Recognition of a CheW-like protein by a minibinder

The surface covered at the outset lies mostly near the N-terminus of the target, a CheW-like domain-containing protein from Verrucomicrobiota. An extended loop leads into a helix that displays both hydrophobic and charged side chains. The binder has 74 residues, arranged as two helices and three strands. All structures and outcomes here are computed predictions, untested by experiment.

Target sequence: MSRTHPHRPLPADLRAEWAADIARPPEIAAGREGRQRLLVARVGGDWLGFPPALVSATLPAGAVRRIPHRVSGTIEGLFNADGRIVACVNLERLLKTSPAGSEDGAAARMLILQWRHTQAAVRVRSALGLEEIDLSALQKLRDDASAPLAGVSRGVVMHASRPVVCLDGERLVASLQEAIE

Starting binder: SAEAAELRRRVLARRRRAEERGQRIVSASELPPENGRRVLAIEIILEFDGERYDLELILPDREHLRRVLAVLRE

Predicted starting complex, target first:
Amino acid sequence: MSRTHPHRPLPADLRAEWAADIARPPEIAAGREGRQRLLVARVGGDWLGFPPALVSATLPAGAVRRIPHRVSGTIEGLFNADGRIVACVNLERLLKTSPAGSEDGAAARMLILQWRHTQAAVRVRSALGLEEIDLSALQKLRDDASAPLAGVSRGVVMHASRPVVCLDGERLVASLQEAIE
Amino acid sequence: SAEAAELRRRVLARRRRAEERGQRIVSASELPPENGRRVLAIEIILEFDGERYDLELILPDREHLRRVLAVLRE
């Protein structure tokens, strides 16, 4: 007897309901430690910390089909995320991250981000995975930092000798939603 | 703690809604790290309408994962 049919992916609306109930961290009470786990990944020349509830999957990087007549340059095209077609947002362009150095490799992974009924894919050069970040050490981005990046960030912390820009999930989602529309 | 109680209430409510909709939880398990990196994730298999559906969610920390699995396996 061969393998039965593969499991179907859960419909996106239902997946979003489960993510909101299961993956979202509880509200932090006043006076609690400022530590949170963030998914740390390299985008361009910056290390960014993503809220884990926003990231529904990580996949190998792959081909992105261009969309004809696209007005905005922040959409790279369409990516096939295990049978689902999602927009691939150029996060380096959207957030104007630092340029990648010659020592940075090609983008190796796609992060699949999901909120409400929407998914998007973003390229990352590497991912360290979930890292415990001490947000009590959070500092504001420098005055010369990218305004779009600063606009979606809570600040920056030094973690394992790297500056990690800690993203605000709500503001990042708002920026992504605007780019896709 | 208040944080643990909040998470438990949300997971229990989700489980109850699934039961009310006829969506049976077949399994809930921790997924191994992808590409050797430590990514805390769970896989939940649901069955309804004669079909099986999978769901993969990344979780924020080990304690969160432990609490979710404990409730889903009750």

The binder's third strand pairs with the backbone of target R8 and L10, while its nonpolar side chains cover target L10, L14, W18 and I22. Arginines on its first helix form salt bridges with target E17 and D21. Every substitution is in the binder, and each variant is compared with the working design, the best so far, which initially is the starting sequence.

1. L55V leaves the score about level and is not kept. Binder L55, in the third strand, lies against target L10, R15 and W18. The shorter valine still reaches the first two but loses the tryptophan, and a salt bridge from binder E3 to target R32 also lapses. Neither contact appears essential.

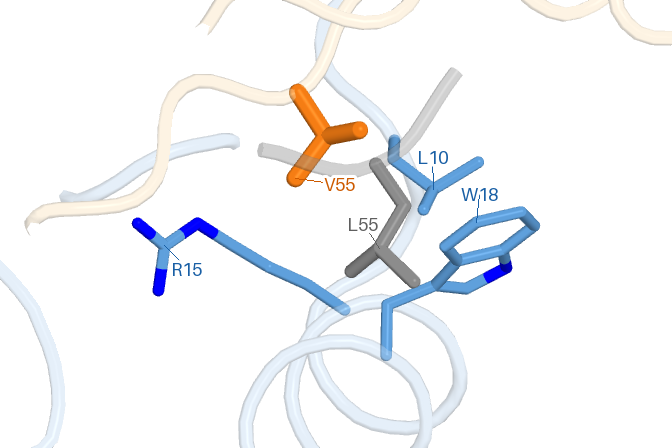
L55V beside target L10, R15 and W18, with the old side chain gray, the new one orange and target residues blue. These views use one predicted model apiece and draw its polar contacts as dashes; a bond that most other predictions lack is treated as absent in the text.

2. R52I makes no appreciable difference to the score, and arginine stays. Either residue at this third-strand position rests against target H7 and forms a backbone hydrogen bond with target R8. Strand pairing uses main-chain atoms, which probably explains why the charge is dispensable.

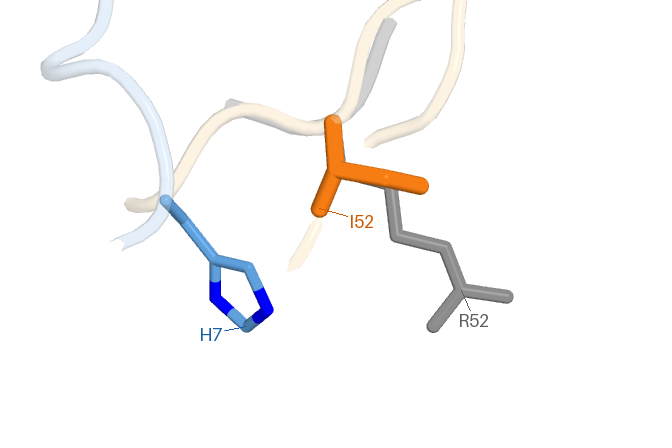
R52I beside target H7, with the old binder laid onto the new pose.

3. L55V and I58Y together score on a par with the working design and are set aside. Valine again loses target W18. The pose shifts, and the third-strand tyrosine meets target T58 and L59, where isoleucine touched target V55. Binder E3 exchanges its salt bridge with target R32 for one with target R37. The rearrangement brings no evident advantage.

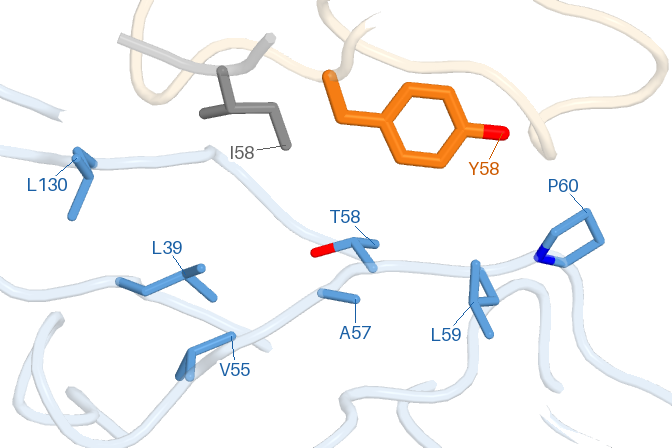
I58Y with nearby target residues including V55, T58 and L59.

4. With L59M the score is essentially unchanged, so leucine remains. In the loop after the third strand, binder L59 touches target I22 and A23, whereas methionine touches only A23. A more flexible nonpolar side chain seems adequate at this end of the target helix.

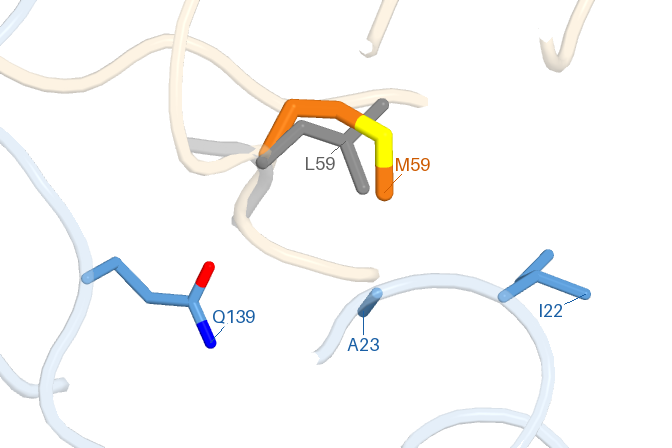
L59M near target I22, A23 and Q139, with the old binder laid onto the new pose.

5. V39I ties with the working design and is not adopted. The valine, in the long loop between the binder's first two strands, has no persistent partner. Isoleucine, one carbon larger, reaches target T58, but binder E6 also comes close to the like-charged target E27. The small gain in packing may be offset by repulsion.

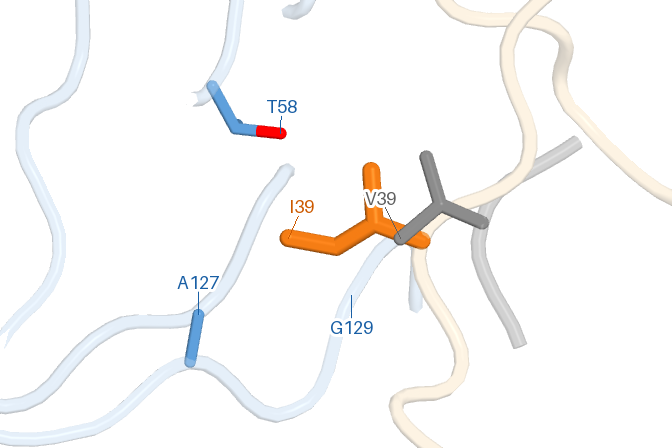
V39I near target T58, A127 and G129.

6. R37S is neither superior nor inferior by the score, and the starting sequence stands. In the same long loop, arginine leans on target L128, while serine finds no lasting contact. The bridge from binder E3 to target R32 disappears too. The arginine's packing apparently contributes little.

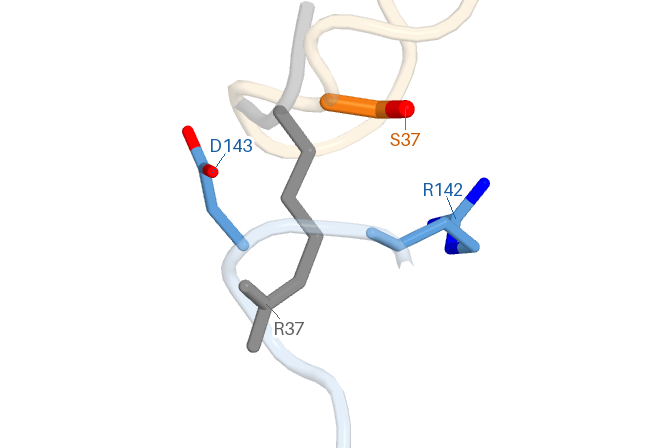
R37S near target R142 and D143, with the old binder laid onto the new pose.

7. L55K is inferior by the score and is discarded. Leucine sits among target L10, R15 and W18, but with lysine the binder cannot be placed reliably, so its contacts are unknown. Since valine is tolerated, polarity is a likelier cause than imperfect fit: lysine would bring a positive charge into a hydrophobic patch beside an arginine.

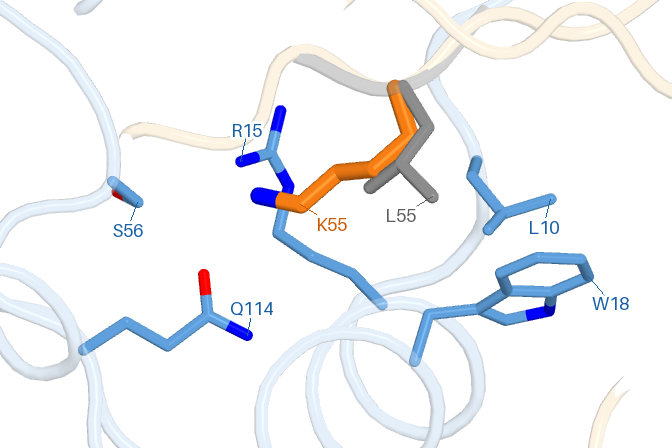
L55K among target L10, R15 and W18, with the variant laid onto the earlier design's pose.

8. E34R has little effect on the score and is not retained. The long-loop glutamate only grazes target R109, and arginine has no stable partner. Binder E3 again loses target R32. In this pose, position 34 seems too loosely engaged for a charge reversal to matter.

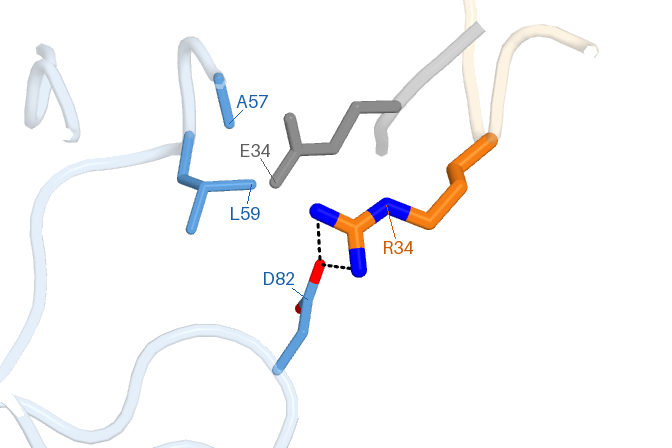
E34R near target A57, L59 and D82, with the old binder laid onto the new pose.

9. The score holds steady with E51D, and glutamate is left in place. Both acids, in the third strand, lie against target R8 and form a salt bridge with it, so the shorter reach evidently suffices. Elsewhere, binder R10 gains packing against target D21, and the bridge from binder E3 to target R32 is lost.

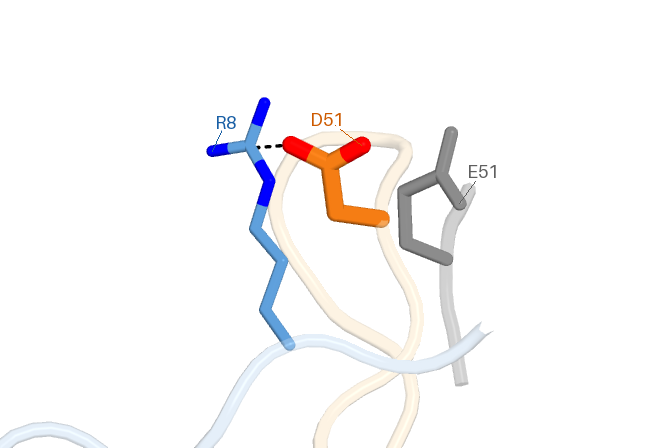
E51D beside target R8.

10. R37S combined with V39I is superior by the score and becomes the working design. The pose shifts, bringing the long loop onto a different surface. Position 37 leaves target L128 and lies lightly against target G45, D46 and S98. Position 39, previously without a partner, now fits against target L141, V156 and P163, a nonpolar group well suited to isoleucine. Binder E34 gains a hydrogen bond to target W47, binder N35 meets target G101, and binder E56 meets target M158, while binder E3 releases target P26 and R32. Neither substitution helps alone, so the benefit belongs to the pair. Removing the bulky arginine may let the loop settle where isoleucine becomes useful.

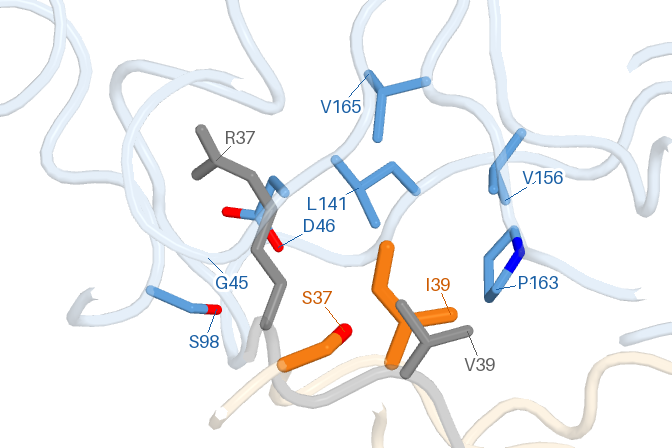
R37S and V39I near target G45, D46, S98, L141, V156 and P163, with the old binder laid onto the new pose.

11. D61S proves inferior by the score and is dropped. This position, in the loop before the binder's second helix, has no regular target contact with either side chain. Nevertheless the pose shifts: binder E34, N35 and I39 lose target W47, G101 and L141 respectively, and the first helix returns to target P26. Local contacts do not explain this, although aspartate might support the binder's own loop conformation.

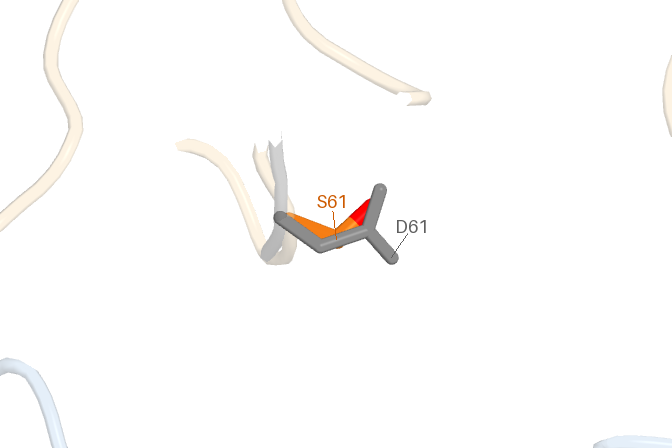
D61S, with the old binder laid onto the new pose and no target residue close enough to draw.

12. By the score, S37Y with E43F is inferior, and neither is kept. Tyrosine lies against target R109, away from the serine's neighbours G45, D46 and S98. Position 43, in the second strand, has no consistent contact before or after. The pose moves, again costing the long loop its contacts with target W47, G101 and L141. Tyrosine may be too bulky for the serine's site, but its effect cannot be separated from that of phenylalanine.

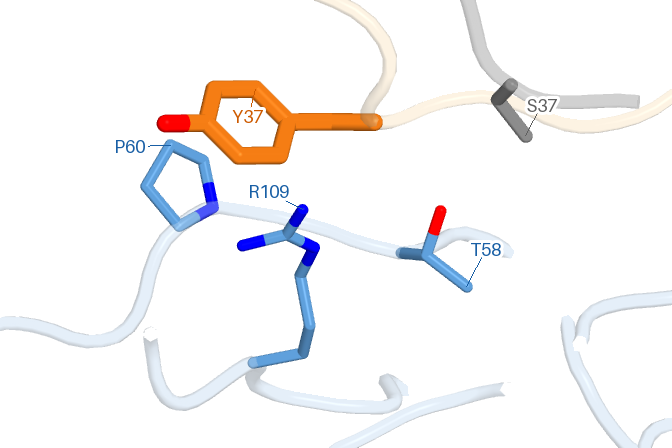
S37Y near target T58, P60 and R109, with the old binder laid onto the new pose.

13. I58W gives an inferior score, so isoleucine is retained. In the working design, binder I58 nestles against target Q139, V156, V157 and M158, and its backbone hydrogen-bonds to Q139. Tryptophan merely brushes target A23, and the displaced binder loses its loop contacts with target W47 and G101. The indole is probably too large for this site. Tyrosine was tolerated in variant 3, but that variant derives from a design in which position 58 faces a different surface.

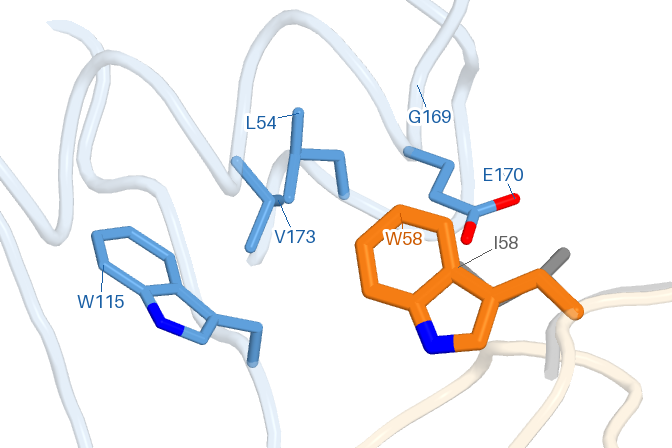
I58W near target L54, W115, G169, E170 and V173, with the old binder laid onto the new pose.

14. N35G is superior by the score and is carried forward. The long-loop asparagine touches target G101 and E103 and hydrogen-bonds to the latter. Glycine makes only glancing contact with target R42 and G101, while binder D54 gains a hydrogen bond to target H5. Local contacts diminish, so they do not readily explain the gain. Glycine permits backbone angles that are difficult for other residues and may ease the loop's fit.

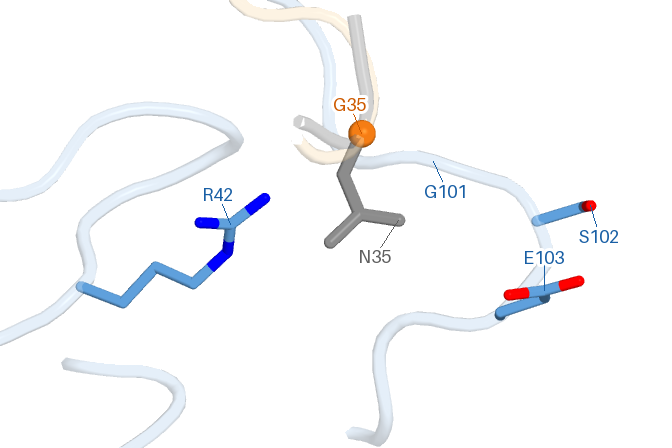
N35G near target R42, G101, S102 and E103.

15. S37A is markedly inferior by the score, and serine stays. Serine lightly touches target G45, D46 and S98, whereas alanine just skims D46. The pose shifts, and binder E34 loses its hydrogen bond to target W47 and its salt bridges to target R42 and R162. Since only a hydroxyl is removed, small size alone is insufficient. That group plausibly helps position the loop, although its sparse contacts understate the effect.

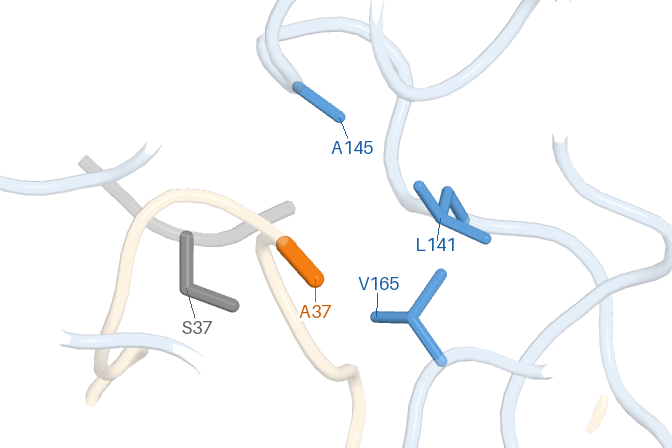
S37A near target L141, A145 and V165, with the old binder laid onto the new pose.

16. L59M, now made in the revised working design, scores about the same and is not taken up. Leucine and methionine both rest on target A23. As in variant 4, this loop position seems indifferent to the choice between these similarly sized nonpolar residues.

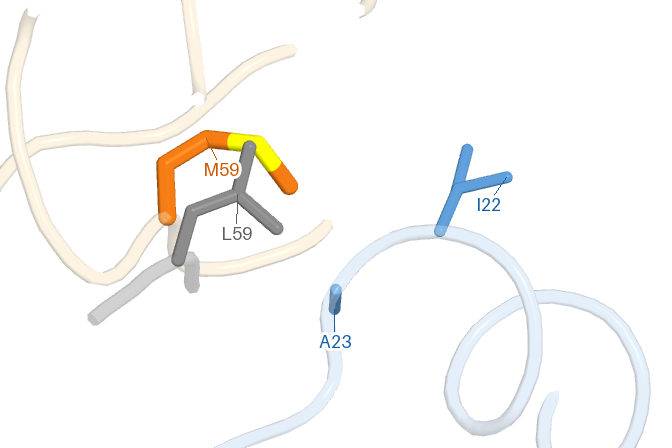
L59M beside target I22 and A23.

17. L40A yields a superior score and enters the working design. Neither residue at this long-loop position holds a steady target contact. Nearby, however, binder L31 gains target S161, and binder P32 gains target R162 and P163. The salt bridge from binder E34 to target R42 is lost, as are binder E51's packing on target R8 and binder D54's hydrogen bond to target H5. The benefit seems indirect, with the smaller side chain perhaps letting the loop lie closer.

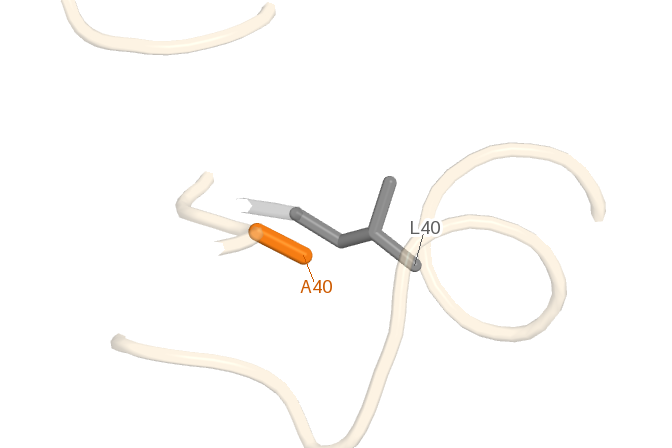
L40A, with no target residue close enough to draw.

The best design overall carries N35G, R37S, V39I and L40A, all in the long loop. It is far superior to the start by the score, and its interface is predicted with confidence.

Final binder: SAEAAELRRRVLARRRRAEERGQRIVSASELPPEGGSRIAAIEIILEFDGERYDLELILPDREHLRRVLAVLRE

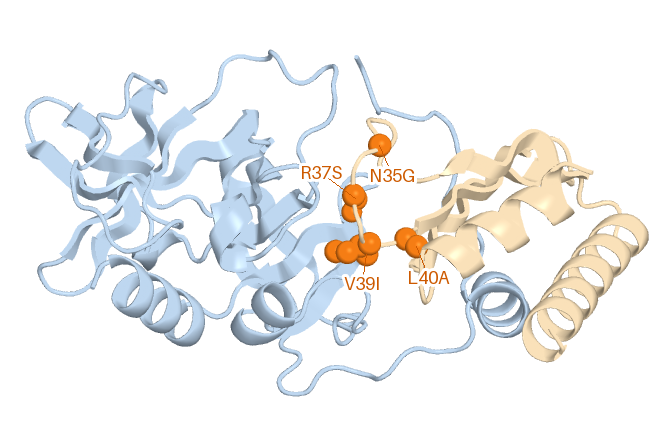
The whole final complex, with the target pale blue, the binder pale orange and side chains that differ from the start as orange spheres.

The predictions favor a binder that engages two surfaces of this target. On the N-terminal one, binder positions 52 and 54 pair with the backbone of target R8 and L10. Hydrophobic binder residues, including L46, F48, Y53, L55 and L57, cover target L10, L14, W18 and I22. Position 55 accepts leucine or valine, but lysine should be avoided. Around this patch, binder R14, R17 and R21 complement target E17 and D21, and either acid at binder position 51 suits target R8.

On the second surface, the predictions favor isoleucine over tryptophan at binder position 58, against target Q139 and V156 to M158. In the long loop they favor serine at 37, which hydrogen-bonds to target D46 in the final model, together with isoleucine at 39, against target P163. Binder E34 supplies an acid for target W47 and R162, and binder R38 hydrogen-bonds to target D46, K96, S98 and A145. Glycine at 35 and alanine at 40 appear to help the loop fit. Losing the hydroxyl at 37 is especially costly, and aspartate at 61 is preferred to serine even without a steady target contact.